Nanobody design against an AlpA family phage regulatory protein

The target was an AlpA family phage regulatory protein from Thermodesulfobacteriota, possibly a single domain of it. The site combined helical surface with neighboring loops, and the binder was a 117-residue nanobody.

Target sequence: MTTHKTTQGKSNEFATPKLLRLRQVLQIIPVSRSTWWSGVRDGRFPRPIKLSIGCTCWRESDVLRLVEGENSTRQTD

Starting nanobody: QVQLQESGGGLVQAGGSLRLSCKASGILLRIYIVTWYRQAPGKERELVALINPEGNEYTVDSVKGRFTISRDNVQNTVYLEMNNLKPEDTAVYYCNALDLENNLRYWGQGTQVTVSS

Predicted structure:
């Protein structure tokens, strides 16, 4: 338990990931819940982050990358 | 044959407004994820806003409150209303239609938006 580090970060607003619950994911990605979980299992959709029991989320950036596709500028030489 | 055609770009002074249009033929935009992207010179293309088939809208934080995406199903057109424009909004704006399940994408050719200070 450490609360002292988070209160003094003045640059953490650029590093904090935005997380989406399944309902919010499906508001962006128009597939059924069963299709979404099938894709997660098959590696077509991003794996979730389990924050706690019953609290499963996805990084917004990972979800939006599905919309953006391969047009990422991240490139390894 | 599928075509997306952007229009509504141009030169505008800071604080001004523009409305971009993306009109489609050959597909119904209402069954696609329709996304506006922008790309400034020397920068990565970035997602700006999208509207999905269910009509849910998403806008990135940097333009939230200034840009609004909407869809007119009768005209088969998606709009990006851009208000309180800033020089940092200067970019080529692209419309994209995505069928995620079939991994099928259609792009427009882009429309230039230039915001002078």
């Amino acid at each position: 338990m450490t609360t002292h580090k988070t209160t003094q970060g003045k640059s953490n607003e650029f590093a904090t990931p935005k997380l989406l619950r399944l309902r919010q994911v499906l508001q962006i990605i128009p597939v059924s819940r069963s299709t979404w979980w099938s894709g997660v299992r098959d590696g077509r959709f991003p794996r979730p982050i389990k924050l706690s029991i019953g609290c499963t989320c996805w990084r917004e950036s990972d979800v939006l990358r599905l919309v953006e596709g391969e047009n990422s500028t991240r490139q390894t030489d | 044959q599928v075509q997306l055609q952007e229009s509504g770009g141009g030169l505008v002074q800071a604080g001004g407004s523009l409305r971009l249009s993306c009109k489609a033929s050959g597909i119904l935009l209402r069954i696609y994820i329709v996304t506006w992207y922008r790309q400034a010179p020397g920068k990565e293309r970035e997602l700006v806003a999208l509207i999905n088939p269910e009509g849910n809208e998403y806008t990135v934080d940097s333009v939230k409150g200034r840009f609004t995406i909407s869809r007119d199903n009768v005209q088969n057109t998606v709009y990006l209303e851009m208000n309180n424009l800033k020089p940092e909004d200067t970019a080529v704006y692209y419309c994209n239609a995505l069928d995620l399940e079939n991994n099928l994408r259609y792009w427009g050719q882009g429309t230039q938006v230039t915001v002078s200070s």

Numbering is sequential along each chain and follows no antibody scheme. The site included the target's Q27 to V31 and the stretch from E60 toward the C terminus. All structures and effects on binding described here were computed, and none was measured in a laboratory.

Each design edited the nanobody and was compared with the working design, the best so far, which was initially the starting sequence.

1. L50I changed a CDR2 leucine lying against target I28 and V67, and L100I a CDR3 leucine against target I29. The pair was predicted to be tolerated, without a gain, and was not kept. I50 retained only V67, while I100 added target L66, so the loss and gain may have offset each other.

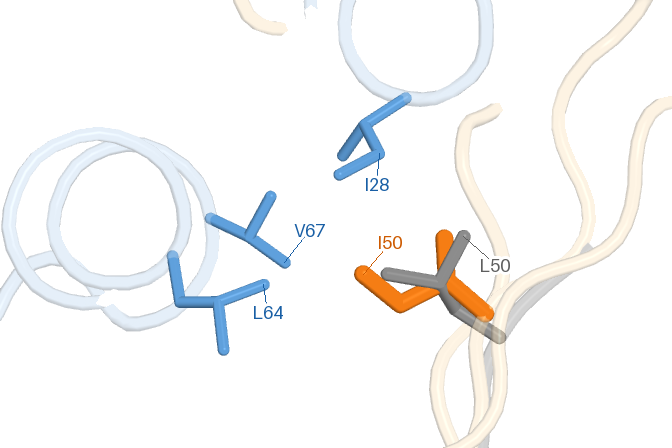
L50I beside target I28, L64 and V67, with the old side chain gray, the new one orange and target residues blue. Only one of the repeated predictions is pictured each time, with dashes for its possible hydrogen bonds; the text counts only contacts that most of the models share.

2. E101P and L104A altered CDR3, where E101 touched target V31 and L104 had no stable partner. Predicted binding stayed about level, and neither edit was retained. Neither new residue held a contact, suggesting that the glutamate had contributed little against the nonpolar V31.

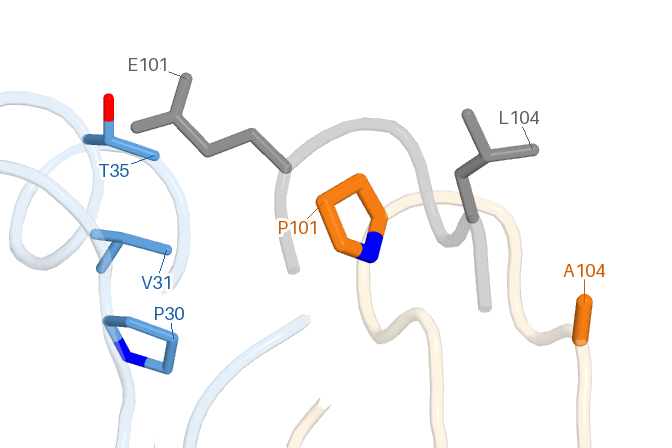
E101P and L104A, shown with target P30, V31 and T35.

3. L100F put an aromatic ring in place of the CDR3 leucine that met target I29. This design was predicted to bind far more tightly and became the working design. F100 kept I29 and reached the target's P30, V31, F45 and L66. The broad ring probably covered a hydrophobic patch whose edge leucine had only touched.

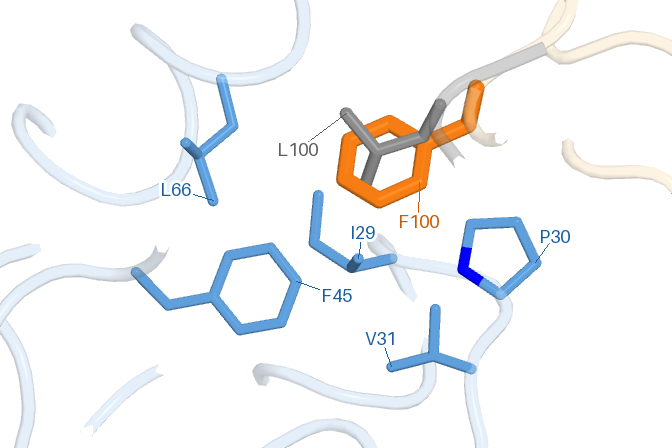
L100F among target I29, P30, V31, F45 and L66.

4. F100V replaced that ring, which lay against target I29, P30, V31, F45 and L66, with a small branched side chain. The variant was expected to be a much weaker binder, and F100 stayed. The model could not place the nanobody reliably. Valine is hydrophobic too, but was presumably too short to span the patch.

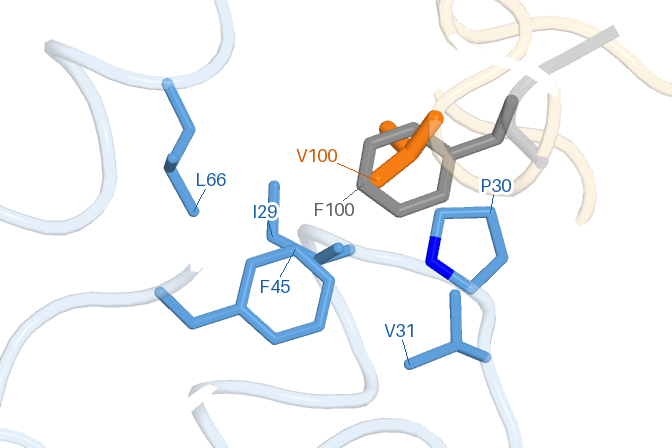
F100V with target I29, P30, V31, F45 and L66.

5. I33T, Y58L and R105E changed one residue in each CDR. I33 touched target P30 and V67; Y58 lay against target I28, E60 and L64 and hydrogen-bonded to E60; R105 hydrogen-bonded to the target's V67 backbone. The combination was predicted to be severely damaging and was dropped. No dependable binding arrangement emerged. Lost nonpolar surface, lost hydrogen-bond donors or a new negative charge near target E68 could each have contributed.

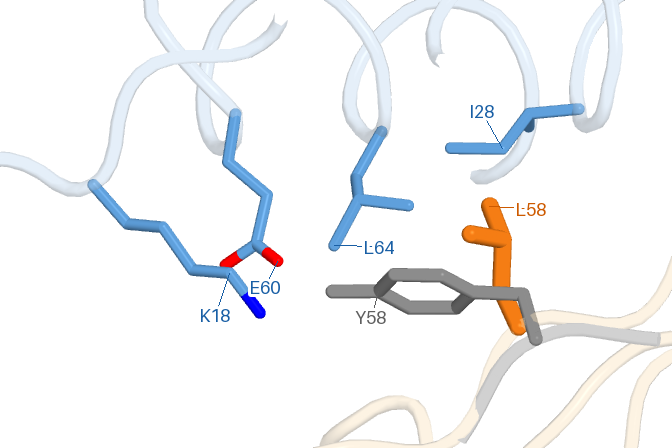
Y58L, laid onto the earlier design's pose, with target K18, I28, E60 and L64.

6. E54N in CDR2 and L104R in CDR3 replaced residues with no lasting hold on the target. The result was computed to be favorable, and both edits entered the working design. N54 grazed target P30, R104 found no partner, and F100 lost its contact with P30. These contacts did not explain the gain, and neither edit was tested alone.

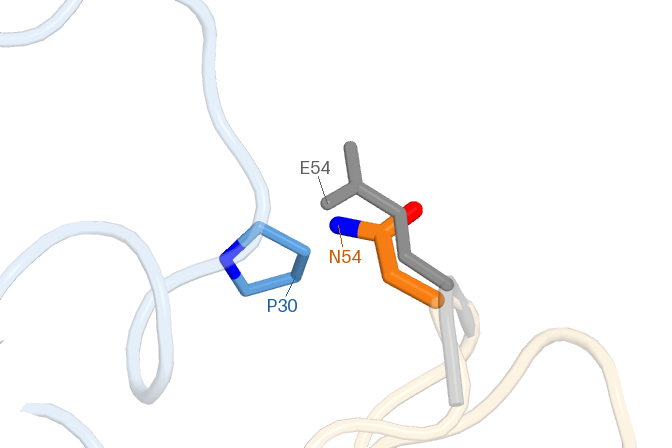
E54N next to target P30.

7. L98I and R105K were conservative CDR3 edits, at a leucine touching target V67 and an arginine bonded to that residue's backbone. By the model, this design was far less likely to bind, and it was discarded. I98 still met V67, but K105 bonded to the target's E68 backbone instead. Arginine's reach or leucine's shape may have mattered, though the two effects could not be separated.

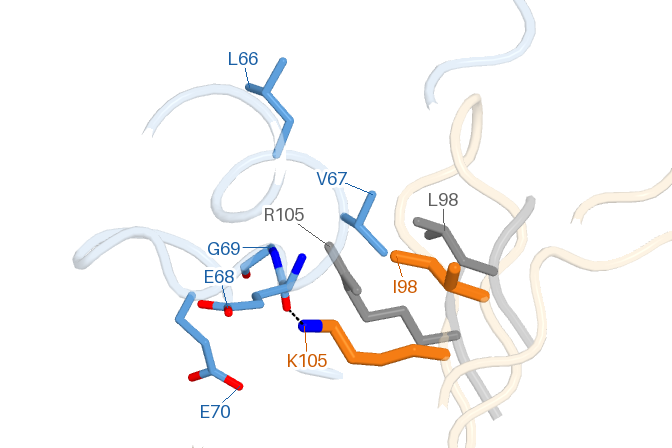
R105K and L98I beside target L66, V67, E68, G69 and E70.

8. I33G, Y58H and F100Y were made together. I33 had touched target P30 and V67, Y58 target I28, E60 and L64, and F100 target I29, V31, F45 and L66. Binding was predicted to be much weaker, so the working design stood. The complex was too uncertain to read contacts from. Removing a side chain, shrinking a ring and bringing a hydroxyl to a hydrophobic patch were all plausible costs.

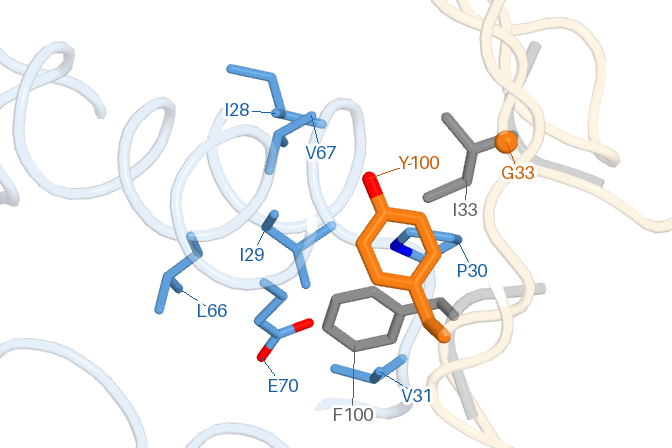
F100Y and I33G with target I28, I29, P30, V31, L66, V67 and E70.

9. E57I in CDR2 and N102S in CDR3 changed residues that made no consistent target contact. The pair was computed to be roughly neutral and was not carried forward. Both new side chains also stayed clear of the target, which probably explained the result, although F100 regained target P30.

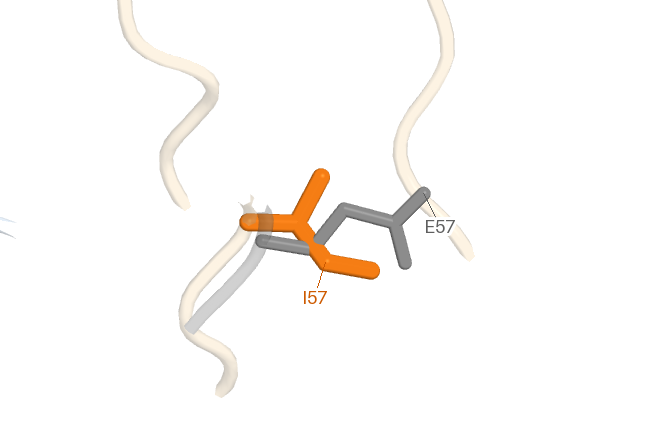
E57I, with no target residue near enough to be drawn.

10. E57I was next made alone, removing a CDR2 charge that had no regular partner on the target. It was predicted to be tolerated but no better, and was left out. I57 formed no lasting contact either, suggesting that the target was largely indifferent to this side chain.

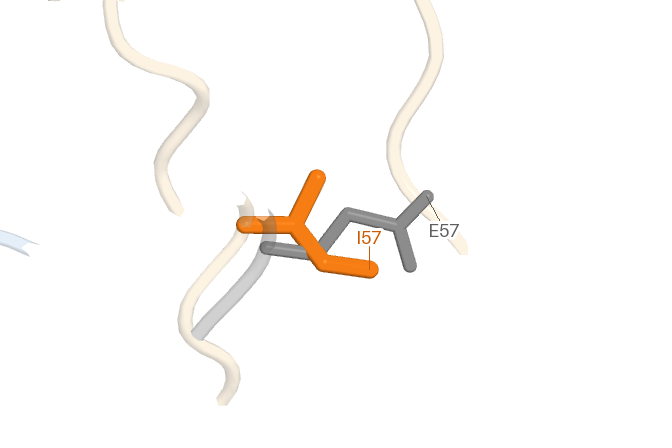
The single edit E57I, with no target residue in drawing range.

11. N54Y and L98F introduced rings where N54 brushed target P30 and L98 touched target V67. The design was expected to bind about as well as before and was not adopted. Y54 rested on target P30 and V31, and F98 kept V67, while F100 gained P30 but lost target L66. The added bulk seemed to redistribute contacts without improving the fit.

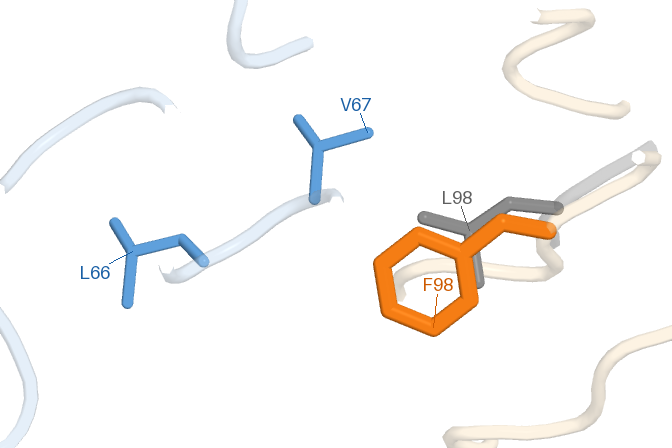
L98F beside target L66 and V67.

12. L50I and L98W changed the leucines on target V67, of which L50 also touched target I28. Together they were computed to be strongly unfavorable and were set aside. I50 lost I28, while W98 touched V67 and target L66, whose backbone R105 now bonded. However, I33 lost V67 and F100 lost L66. Since L50I had been tolerated in design 1, crowding by tryptophan was the likelier cause, though that comparison involved a different background.

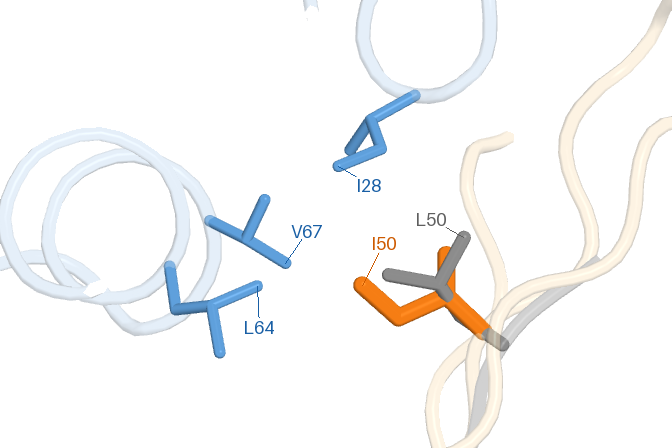
L50I with target I28, L64 and V67.

13. R105Y replaced the CDR3 arginine that hydrogen-bonded to the target's V67 backbone. The variant was predicted to bind more weakly, and R105 was retained. Y105 bonded to the backbone of target V67, E68 and G69 and lay against E68, so the contacts alone did not explain the decline. Losing positive charge near an acidic helix end may have mattered, although charge had not sufficed with lysine in design 7.

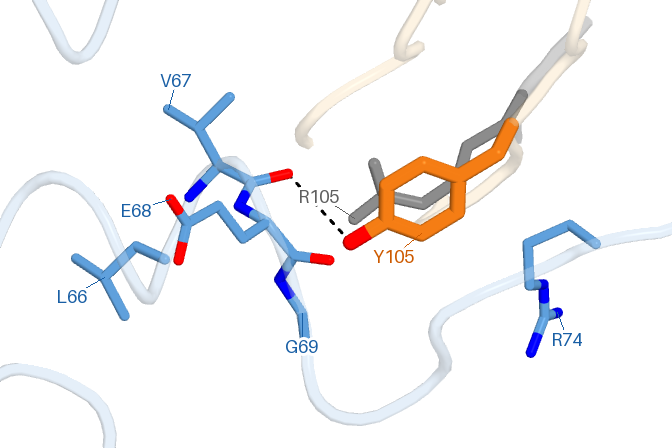
R105Y near target L66, V67, E68, G69 and R74.

14. N52R lengthened and charged a CDR2 residue that hydrogen-bonded to the target's Q27 backbone. The edit was predicted to be highly damaging and was rejected. The model no longer settled on a binding position. A short amide can bond to backbone at close range, where arginine probably had too little room.

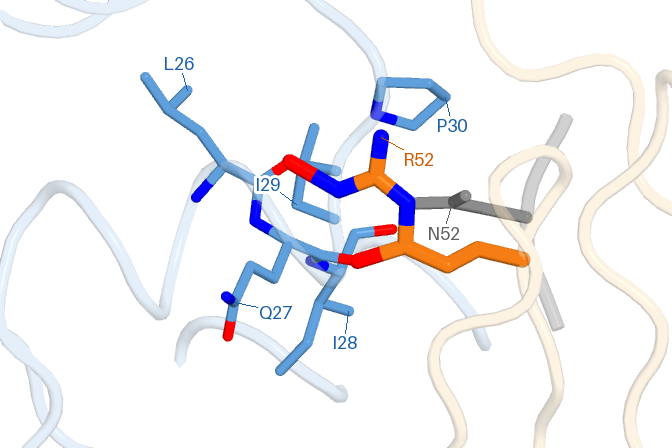
N52R with target L26, Q27, I28, I29 and P30.

15. N52F, Y58R and F100W altered the asparagine bonded to target Q27, the tyrosine on target I28, E60 and L64, and the phenylalanine on the target's I29, V31, F45 and L66. A far weaker binder was expected, and none of the edits was kept. No trustworthy complex was obtained. F52 could not supply a side-chain hydrogen bond, R58 lacked a ring and W100 may have been oversized, but no single cause was isolated.

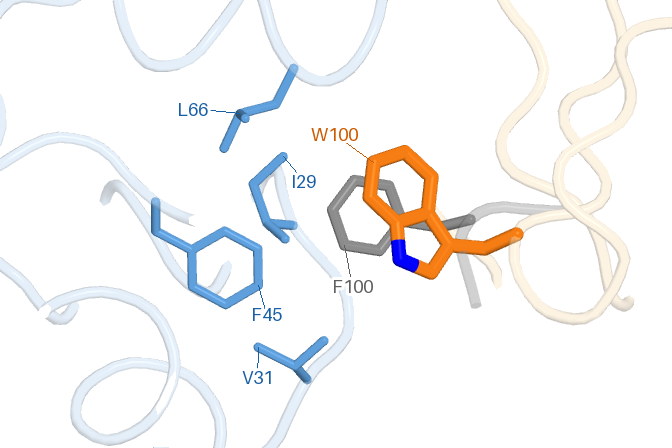
F100W, laid onto the earlier design's pose, with target I29, V31, F45 and L66.

16. L50V and N52Y changed CDR2, where L50 met target I28 and V67 and N52 bonded to the target's Q27 backbone. This design was much less likely to bind, by the model, and was dropped. Its placement on the target was unresolved. The result fitted the idea that position 52 had little room for large side chains, although shortening L50 may also have hurt.

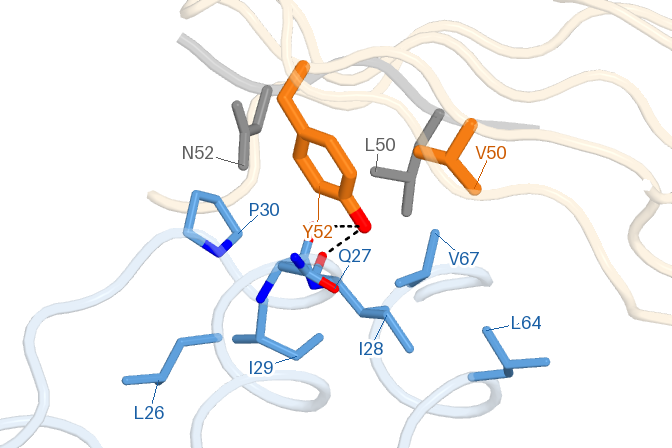
N52Y and L50V with target L26 through P30, L64 and V67.

17. I31N in CDR1 accompanied N56G and E57I in CDR2. Of the old residues, only N56 consistently touched the target, at Q27. The design was predicted to bind more tightly, and all three edits were kept. N31 stayed free, while G56 and I57 skimmed Q27. The binder's N52 gained a hydrogen bond to the target's I28 backbone, its framework R45 gained one to the target's S72 backbone, and F100 regained target P30. Glycine may have let CDR2 settle closer, but only E57I had been tried alone, with little effect.

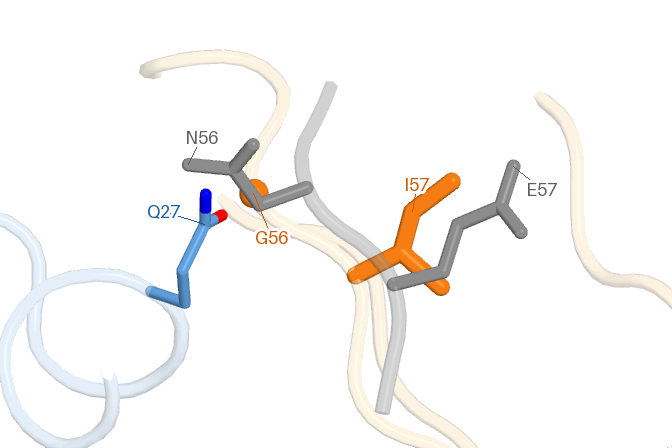
N56G and E57I next to target Q27.

Design 17 was the best overall and was predicted to bind far more tightly than the start, with a confidently modelled interface. It carried I31N, E54N, N56G, E57I, L100F and L104R.

Final nanobody: QVQLQESGGGLVQAGGSLRLSCKASGILLRNYIVTWYRQAPGKERELVALINPNGGIYTVDSVKGRFTISRDNVQNTVYLEMNNLKPEDTAVYYCNALDFENNRRYWGQGTQVTVSS

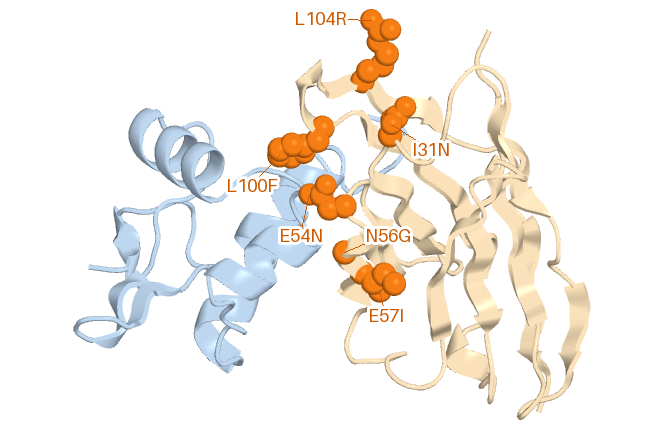
The final complex, with the target pale blue, the binder pale orange and side chains that differ from the start as orange spheres.

The predictions favored a hydrophobic center, above all phenylalanine at binder position 100 against the target's I29, P30, V31, F45 and L66. Around it, the binder's I33, L50 and L98 covered target V67, and its Y58 combined a ring on target I28 and L64 with a hydrogen bond to target E60, although these four were only edited in combinations. Bonds to the target backbone were best served by a short amide at binder position 52 and arginine at 105. At the rim, framework Y37, R45, Y94 and W107 met the target's C-terminal region, and framework D61 formed a salt bridge with target K18, all untested by edits.

Binder positions 54, 57, 101, 102 and 104 appeared permissive. The predictions argued against valine at 100, large side chains at 52 and replacing R105, and less firmly against tryptophan at 98 or changing several central residues at once.